Interviewer: Our starting design is a 94-residue minibinder against an acyltransferase from Verrucomicrobiota.

The target sequence: MSNVKADRHVKGDWWPHPIPPNVKFGEGFYCESAQIFRHLRSTKRRAVVIGDHVSCYAGCSFSVGENGQCTIGDFTLLNGALIMAEDKIDGRR

The starting binder: SRRSERGRLVGEETFEAEGRRYSARLYYDEDTGQYELEIRDENGRPHLTLVIGNVSRSDALNIVIRFYREQRIPRPFGRIILRILLRMLRRYRQ

Here is the predicted structure of the unmutated complex.
Amino acid sequence: MSNVKADRHVKGDWWPHPIPPNVKFGEGFYCESAQIFRHLRSTKRRAVVIGDHVSCYAGCSFSVGENGQCTIGDFTLLNGALIMAEDKIDGRR
Amino acid sequence: SRRSERGRLVGEETFEAEGRRYSARLYYDEDTGQYELEIRDENGRPHLTLVIGNVSRSDALNIVIRFYREQRIPRPFGRIILRILLRMLRRYRQ
């Protein structure tokens, strides 16, 4: 059950910015606030690739450096998770 | 499955749900204080992954209870995930 609107803003979000365009997400993506992408520095077209039925709850943060890229698999539930991908990381740090 | 280094394996068991066998593996990353619980079926395919930031044992259970309340835990798992997590955290901390 997705709470992301067509304009990429999160329903009821206090954060005034939409989910960045280089964040891809699948069916049923739930996100408590788009502020979890506030530290996304990557300019890659697919900086964050999120699968189906992923939920990001309170306290998550995606810290993806200028050359970073990360992937979140299907059916992943995140709460308070720090996701770090500072440079060309495939599966670590 | 882009995270090959998810911390130290601190718990592992198998269980059955709706006639199928699954494995549950709990990882803890000491650098970030994060728990990761991964459920795979008998063919090794992932069905559910929970990533929970550094919290007390009771906070981790409350977070999972919230996942159930908001219907984020898929069938067939029901309350099995809560029981497994509680058991693993007790063993890990004991």

How does it sit?

Designer: All structures here are modeled, so every effect on binding is a prediction. The binder's fourth strand pairs with the target backbone at Phe75, Leu77 and Asn79. Its first helix and the following loop cover target Tyr30, Glu32, Tyr57 and Leu77.

Interviewer: Step one mutates the binder with Arg3Lys/Arg66Lys/Phe67His. What do the original residues touch?

Designer: Arg3 grazes target Met84, Arg66 makes a salt bridge with target Glu32 and lies against Tyr57, and Phe67 contacts target Tyr57 and Leu77. The set is expected to reduce affinity sharply. No reliable pose emerges, so keeping the positive charges seems insufficient.

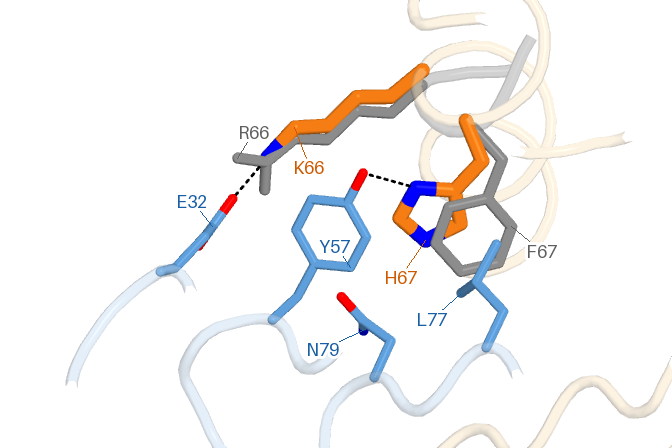
Phe67His/Arg66Lys near target Glu32, Tyr57 and Leu77, with old side chains gray, new ones orange and target residues blue. Here and below, any dashes link polar atoms that lie close in one sampled model; the text follows the consensus of the predictions, so the two can differ.

Interviewer: What about Gln34Tyr/Arg66Met/Arg72Thr?

Designer: Besides Arg66, this replaces Gln34, which touches target Ala81 and hydrogen-bonds to Leu82's backbone, and Arg72, which contacts target Tyr30 and Leu77 and hydrogen-bonds to Tyr57. It is predicted to destabilize the complex greatly. Placement becomes uncertain, perhaps because both arginines' polar links disappear.

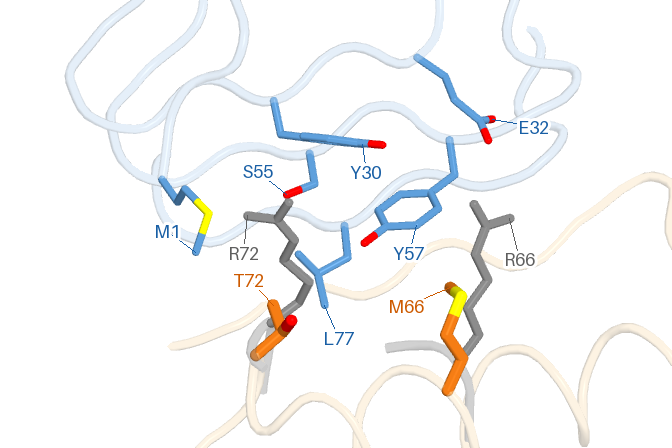
Arg72Thr/Arg66Met overlaid on the reference pose, near target Tyr30, Glu32 and Tyr57.

Interviewer: And Arg2Gln/Leu50Phe/Arg72Ile?

Designer: Arg2 brushes target Thr71, while Leu50, like Arg72, rests on target Leu77. Affinity is expected to fall steeply, with no convincing pose. Isoleucine cannot supply arginine's hydrogen bond, and phenylalanine may crowd the leucine.

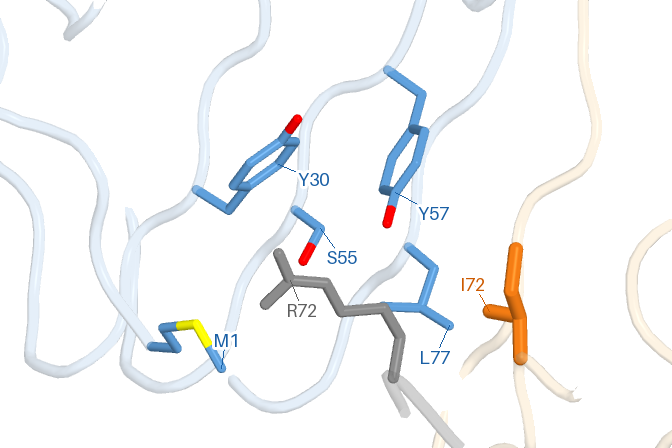
Arg72Ile overlaid on the reference pose, near target Tyr30, Tyr57 and Leu77.

Interviewer: Next is Ser4Asp/Arg66Tyr.

Designer: Ser4 has no lasting contact; Arg66 pairs with target Glu32. These mutations are predicted to destabilize the complex severely. The pose is unresolved, and the missing salt bridge is a plausible cause.

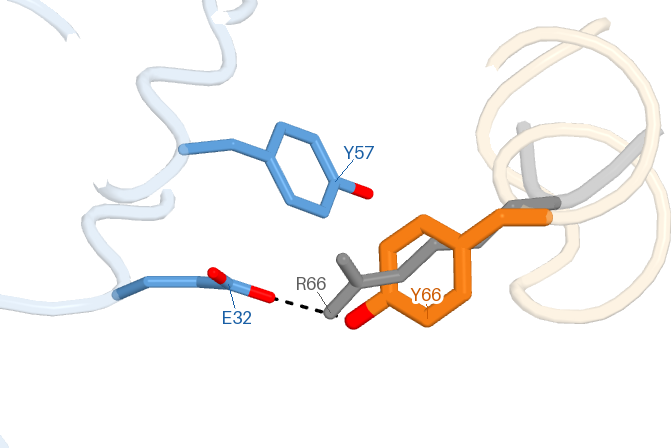
Arg66Tyr beside target Glu32 and Tyr57.

Interviewer: How does Thr49Ser/Leu50Asn/Phe67Trp fare?

Designer: Thr49 bonds backbone to backbone with target Phe75 and Leu77 and touches Thr76; Leu50 and Phe67 cover Leu77. A large reduction in affinity is expected, without a dependable pose. Polar asparagine and bulky tryptophan may suit that hydrophobic patch poorly.

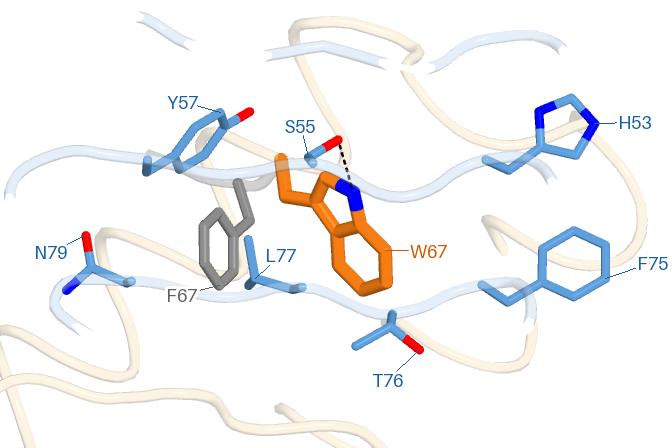
Phe67Trp near target Tyr57, Leu77 and Asn79.

Interviewer: Then Gln34Asn/Val51Ile?

Designer: Gln34 sits by target Ala81 and Leu82. Val51 pairs with the target backbone at Leu77 and Asn79 and touches Leu78 and Ala81. Together the mutations are expected to enhance affinity, and this becomes the reference. Those contacts persist, Ile51 also reaches target Thr76, and binder Thr32 gains target Met84. Isoleucine's extra carbon may improve the fit, though asparagine could contribute too.

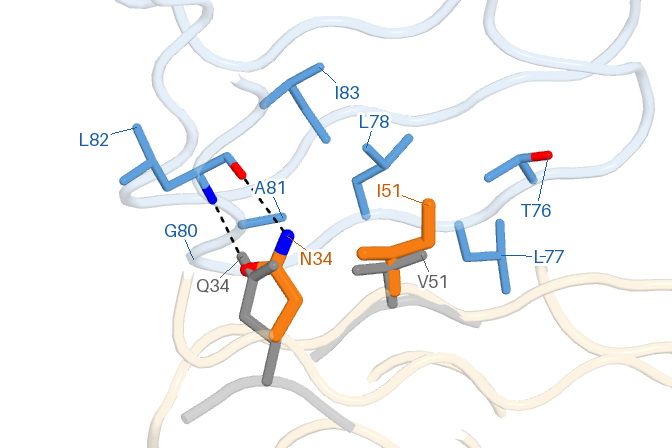
Val51Ile/Gln34Asn near target Thr76, Leu78, Ala81 and Leu82.

Interviewer: From there, Thr49Ser/Arg66Val/Phe67Met?

Designer: Thr49 pairs with the target strand, Arg66 with target Glu32, and Phe67 covers target Tyr57 and Leu77. This step is predicted to destabilize the complex. Ser49 preserves its contacts, but Val66 loses the salt bridge, and both Met67 and binder Glu70's hydrogen bond lose target Tyr57. That suggests the damage lies in the helix.

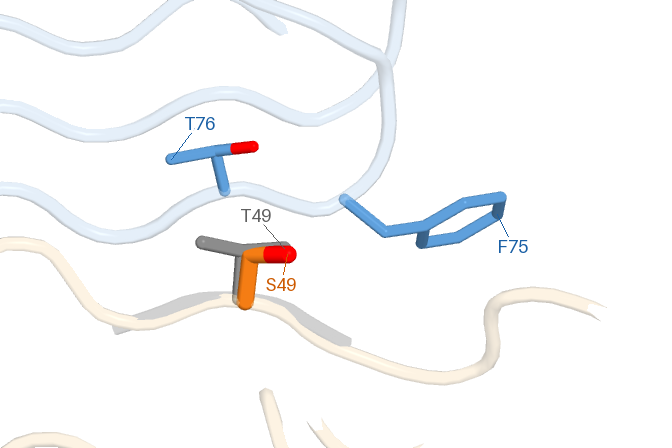
Thr49Ser beside target Phe75 and Thr76.

Interviewer: What of Leu50Met/Glu70Asn/Arg72Gln?

Designer: Leu50 touches target Leu77; Glu70 and Arg72 both hydrogen-bond to target Tyr57. The combination is expected to reduce affinity. Met50 keeps its contact, but Asn70 moves to target Tyr30 and Gln72 merely skims the surface. The shorter side chains probably cannot hold Tyr57.

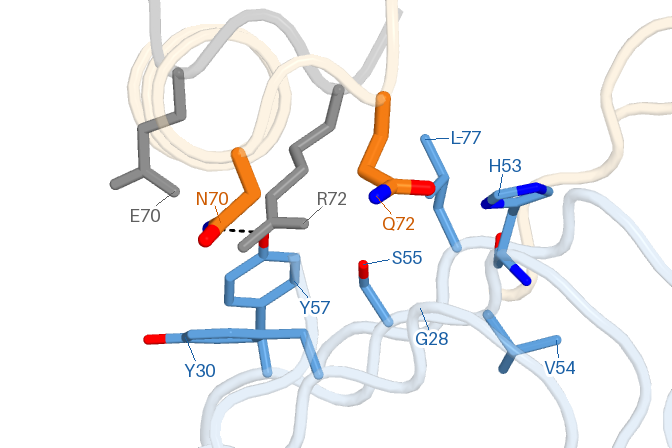
Arg72Gln/Glu70Asn near target Tyr30, Ser55 and Tyr57.

Interviewer: Consider Asn34Leu/Phe67Leu/Arg72His.

Designer: Asn34 hydrogen-bonds to target Leu82, while Phe67 and Arg72 share target Tyr57 and Leu77. Major destabilization is predicted, and no trustworthy pose remains. Losing an amide, a phenyl ring and arginine's reach may weaken both ends of the interface.

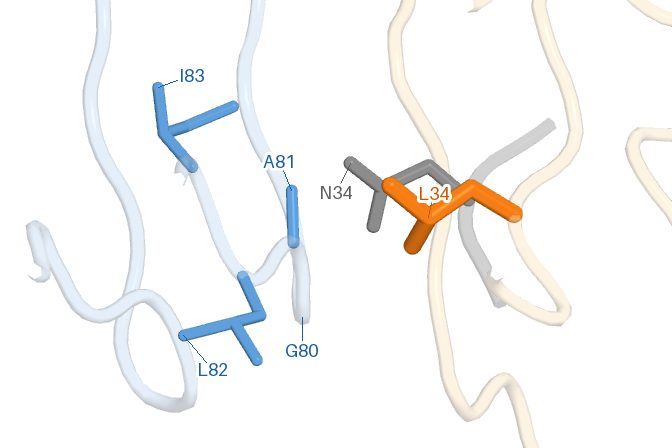
Asn34Leu near target Ala81 and Leu82.

Interviewer: And Phe67His/Arg72Gly?

Designer: Both original residues meet target Tyr57 and Leu77. Affinity is expected to decline. The binder shifts, His67 retains only Leu77, Gly72 makes no stable contact, and binder Leu48 leaves Leu77. The original pair probably helps seat the binder.

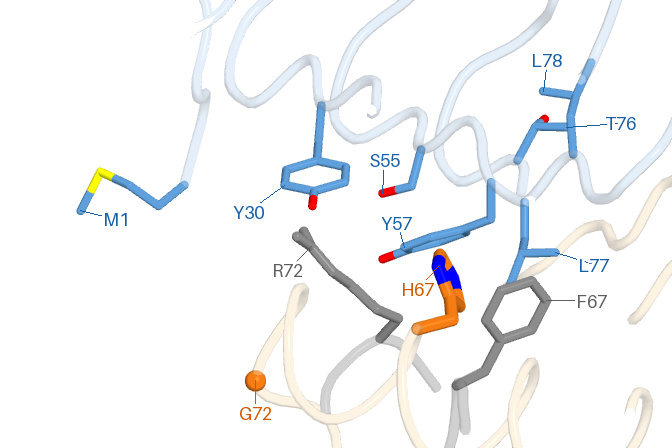
Phe67His/Arg72Gly near target Tyr30, Tyr57 and Leu77.

Interviewer: What happens with Leu48Ile/Thr49Pro?

Designer: Leu48 leans on target Leu77, and Thr49 pairs with the target backbone. The prediction is a strongly destabilized complex with no settled pose. Proline lacks a backbone amide hydrogen, so it likely breaks the strand pairing that serine preserves.

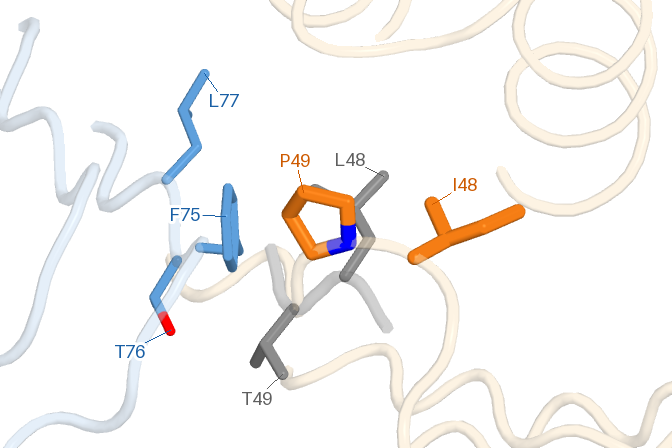
Thr49Pro/Leu48Ile beside target Phe75, Thr76 and Leu77.

Interviewer: Now Asn34Trp/Ile51Gln/Ile73Phe.

Designer: Asn34 and Ile51 both touch target Ala81, Ile51 also covers Thr76 and Leu78, and Ile73 grazes target Leu77. This is expected to reduce affinity substantially, leaving the placement unclear. Tryptophan may be too large, and glutamine too polar, for this surface.

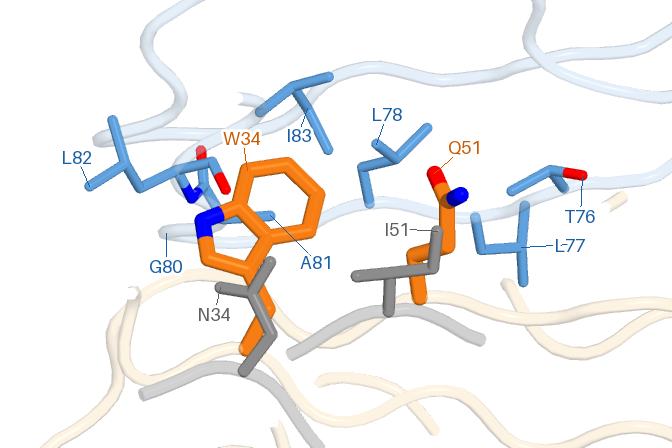
Ile51Gln/Asn34Trp overlaid on the reference pose, near target Leu78, Ala81 and Leu82.

Interviewer: How about Arg2Tyr/Glu5Pro/His47Ile?

Designer: Here Arg2 has no persistent contact, Glu5 brushes target Arg92, and His47 brushes target Phe75. The set is predicted to stabilize the complex greatly and becomes the reference. Tyr2 and Pro5 make no lasting contacts and Ile47 still only grazes Phe75, so their contacts don't explain the gain.

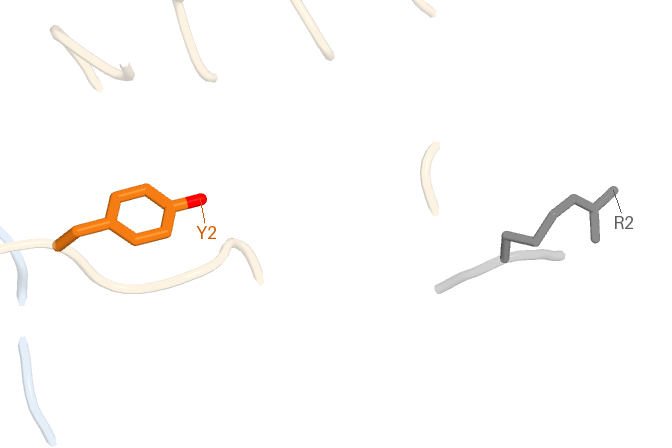
Arg2Tyr, with the old binder overlaid on the new pose and no target residue near enough to draw.

Interviewer: On that background, Gly53Leu/Arg72Tyr?

Designer: Gly53 bonds to target Asn79's backbone, and Arg72 spans target Tyr30, Tyr57 and Leu77. Expected affinity drops sharply, with no credible pose. Leucine might distort the glycine loop, and tyrosine cannot reproduce arginine's flexible, charged reach.

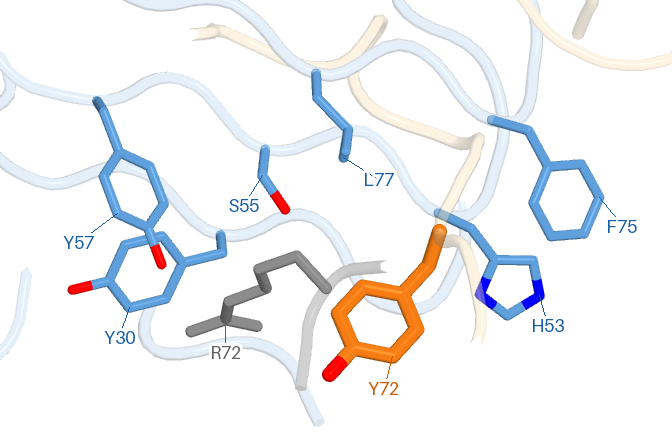
Arg72Tyr overlaid on the reference pose, near target Tyr30, Tyr57 and Leu77.

Interviewer: And Asn34Ser/Arg66Trp/Arg72His?

Designer: Their original polar partners on the target are Leu82, Glu32 and Tyr57, respectively. This is predicted to destabilize the complex severely. The pose is indeterminate, possibly because rings substitute poorly for the arginines.

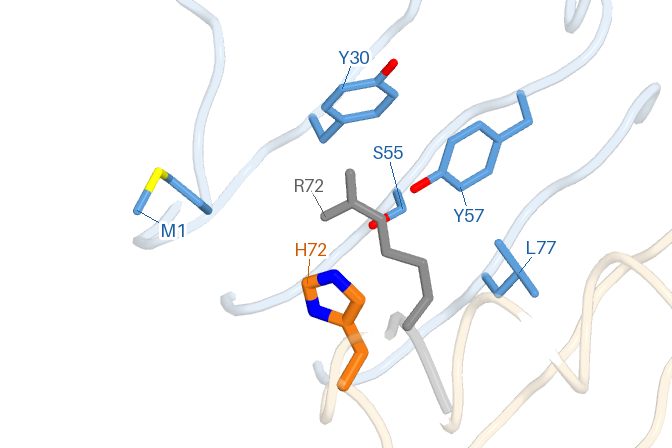
Arg72His near target Tyr30, Tyr57 and Leu77.

Interviewer: What does Leu48Val/Phe67Met do?

Designer: Both original residues rest on target Leu77, and Phe67 also meets Tyr57 and Asn79. The pair is expected to reduce affinity. Val48 only skims the target, Met67 gives up Asn79, and binder Arg72 loses its hydrogen bond to Tyr57. Hydrophobicity alone seems insufficient without the right length and shape.

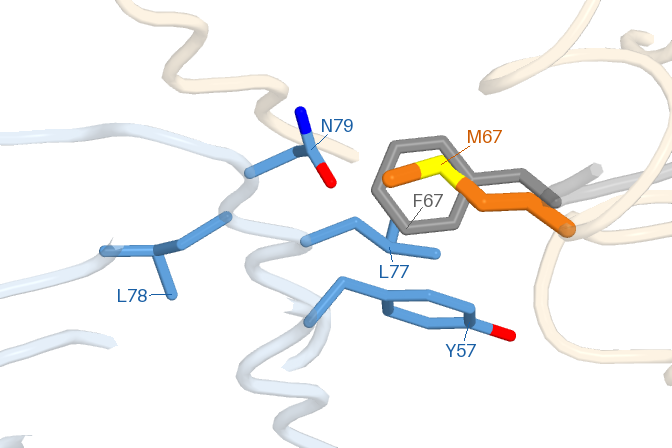
Phe67Met near target Tyr57, Leu77 and Asn79.

Interviewer: Take Ile51Leu/Glu70Ile.

Designer: Ile51 now contacts target Thr76, Leu78, Ala81 and Ile83; Glu70 hydrogen-bonds to target Tyr57. The complex is predicted to be far less stable, with no clear pose. Leucine's different branching, the loss of glutamate's hydrogen bond, or both could be responsible.

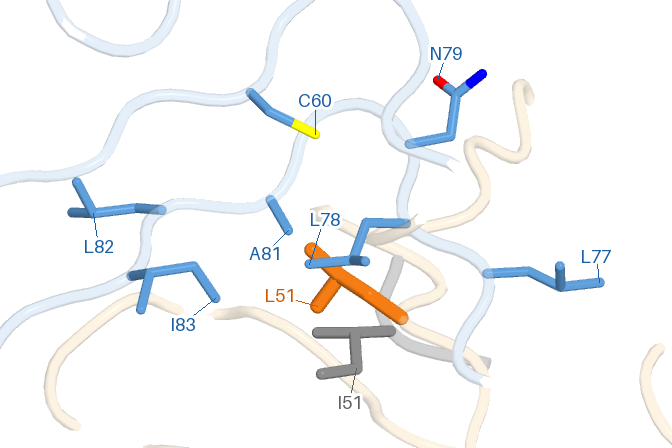
Ile51Leu overlaid on the reference pose, near target Leu78, Ala81 and Ile83.

Interviewer: And Thr14Glu/Ile52Leu/Ile63Val?

Designer: Thr14 has no sustained contact, Ile52 brushes target Asn79, and Ile63 rests against it. Affinity is expected to stay about level, so the reference stands. The contacts are unchanged, suggesting some tolerance at these positions.

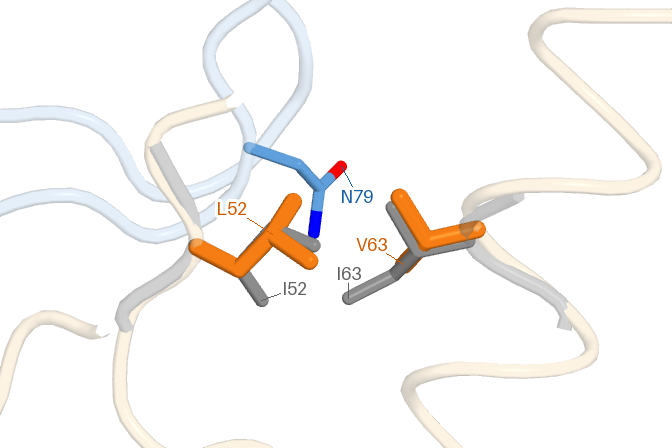
Ile63Val/Ile52Leu beside target Asn79.

Interviewer: What about Arg6His/Asn34Gln/Ile51Val?

Designer: Arg6 grazes target Met84, while Asn34 and Ile51 meet the target around Ala81. This is expected to reduce affinity greatly. His6 makes no lasting contact, Gln34 keeps its hydrogen bond and adds packing against Leu82, and Val51 loses Thr76 and Ile83. Binder Thr32 also leaves target Leu82 and Met84. This supports the Asn34 and Ile51 pairing, although Arg6His may share responsibility.

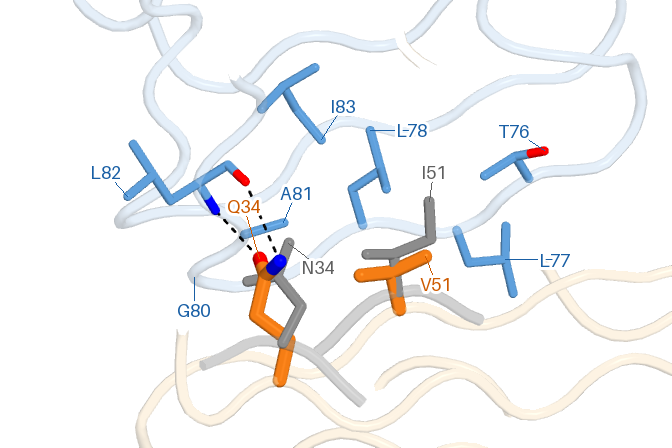
Ile51Val/Asn34Gln near target Thr76, Ala81, Leu82 and Ile83.

Interviewer: Which design comes out best overall?

Designer: The one carrying Arg2Tyr/Glu5Pro/Gln34Asn/His47Ile/Val51Ile. It has a confidently modeled interface and is predicted to form a much more stable complex than the starting design.

Its sequence: SYRSPRGRLVGEETFEAEGRRYSARLYYDEDTGNYELEIRDENGRPILTLIIGNVSRSDALNIVIRFYREQRIPRPFGRIILRILLRMLRRYRQ

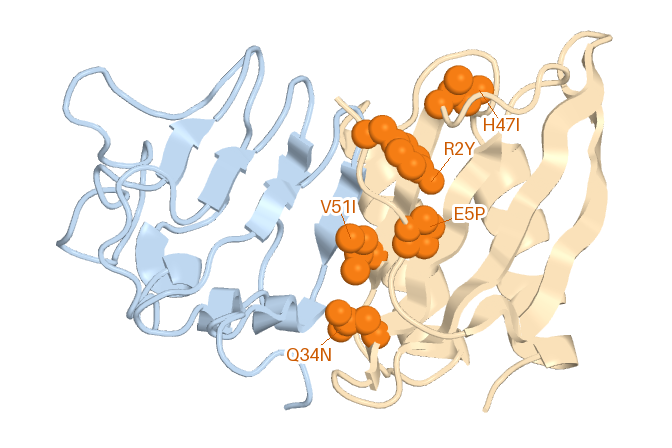
The whole final complex, with the target pale blue, the binder pale orange and side chains that differ from the start as orange spheres.

Interviewer: So what does this target want from a binder?

Designer: The predictions favor backbone pairing from binder Thr49, Ile51 and Gly53 to target Phe75, Leu77 and Asn79. They favor hydrophobic cover of target Leu77 by Leu48, Leu50 and Phe67, and a branched hydrophobic residue at binder position 63. Isoleucine at 51 and asparagine at 34 suit the target surface around Ala81, with binder Thr32 against Leu82 and Met84. Long, charged side chains complete the interface: Arg66 pairs with target Glu32, while Glu70 and Arg72 hydrogen-bond to target Tyr57. Tyr2, Pro5 and Ile47 are favored as a set, for unclear reasons.

Because the mutations come in groups, individual effects remain inferences. Still, the predictions argue against proline in the pairing strand, bulk at binder positions 34 or 53, polar residues at 50 or 51, and replacing Arg66, Phe67, Glu70 or Arg72.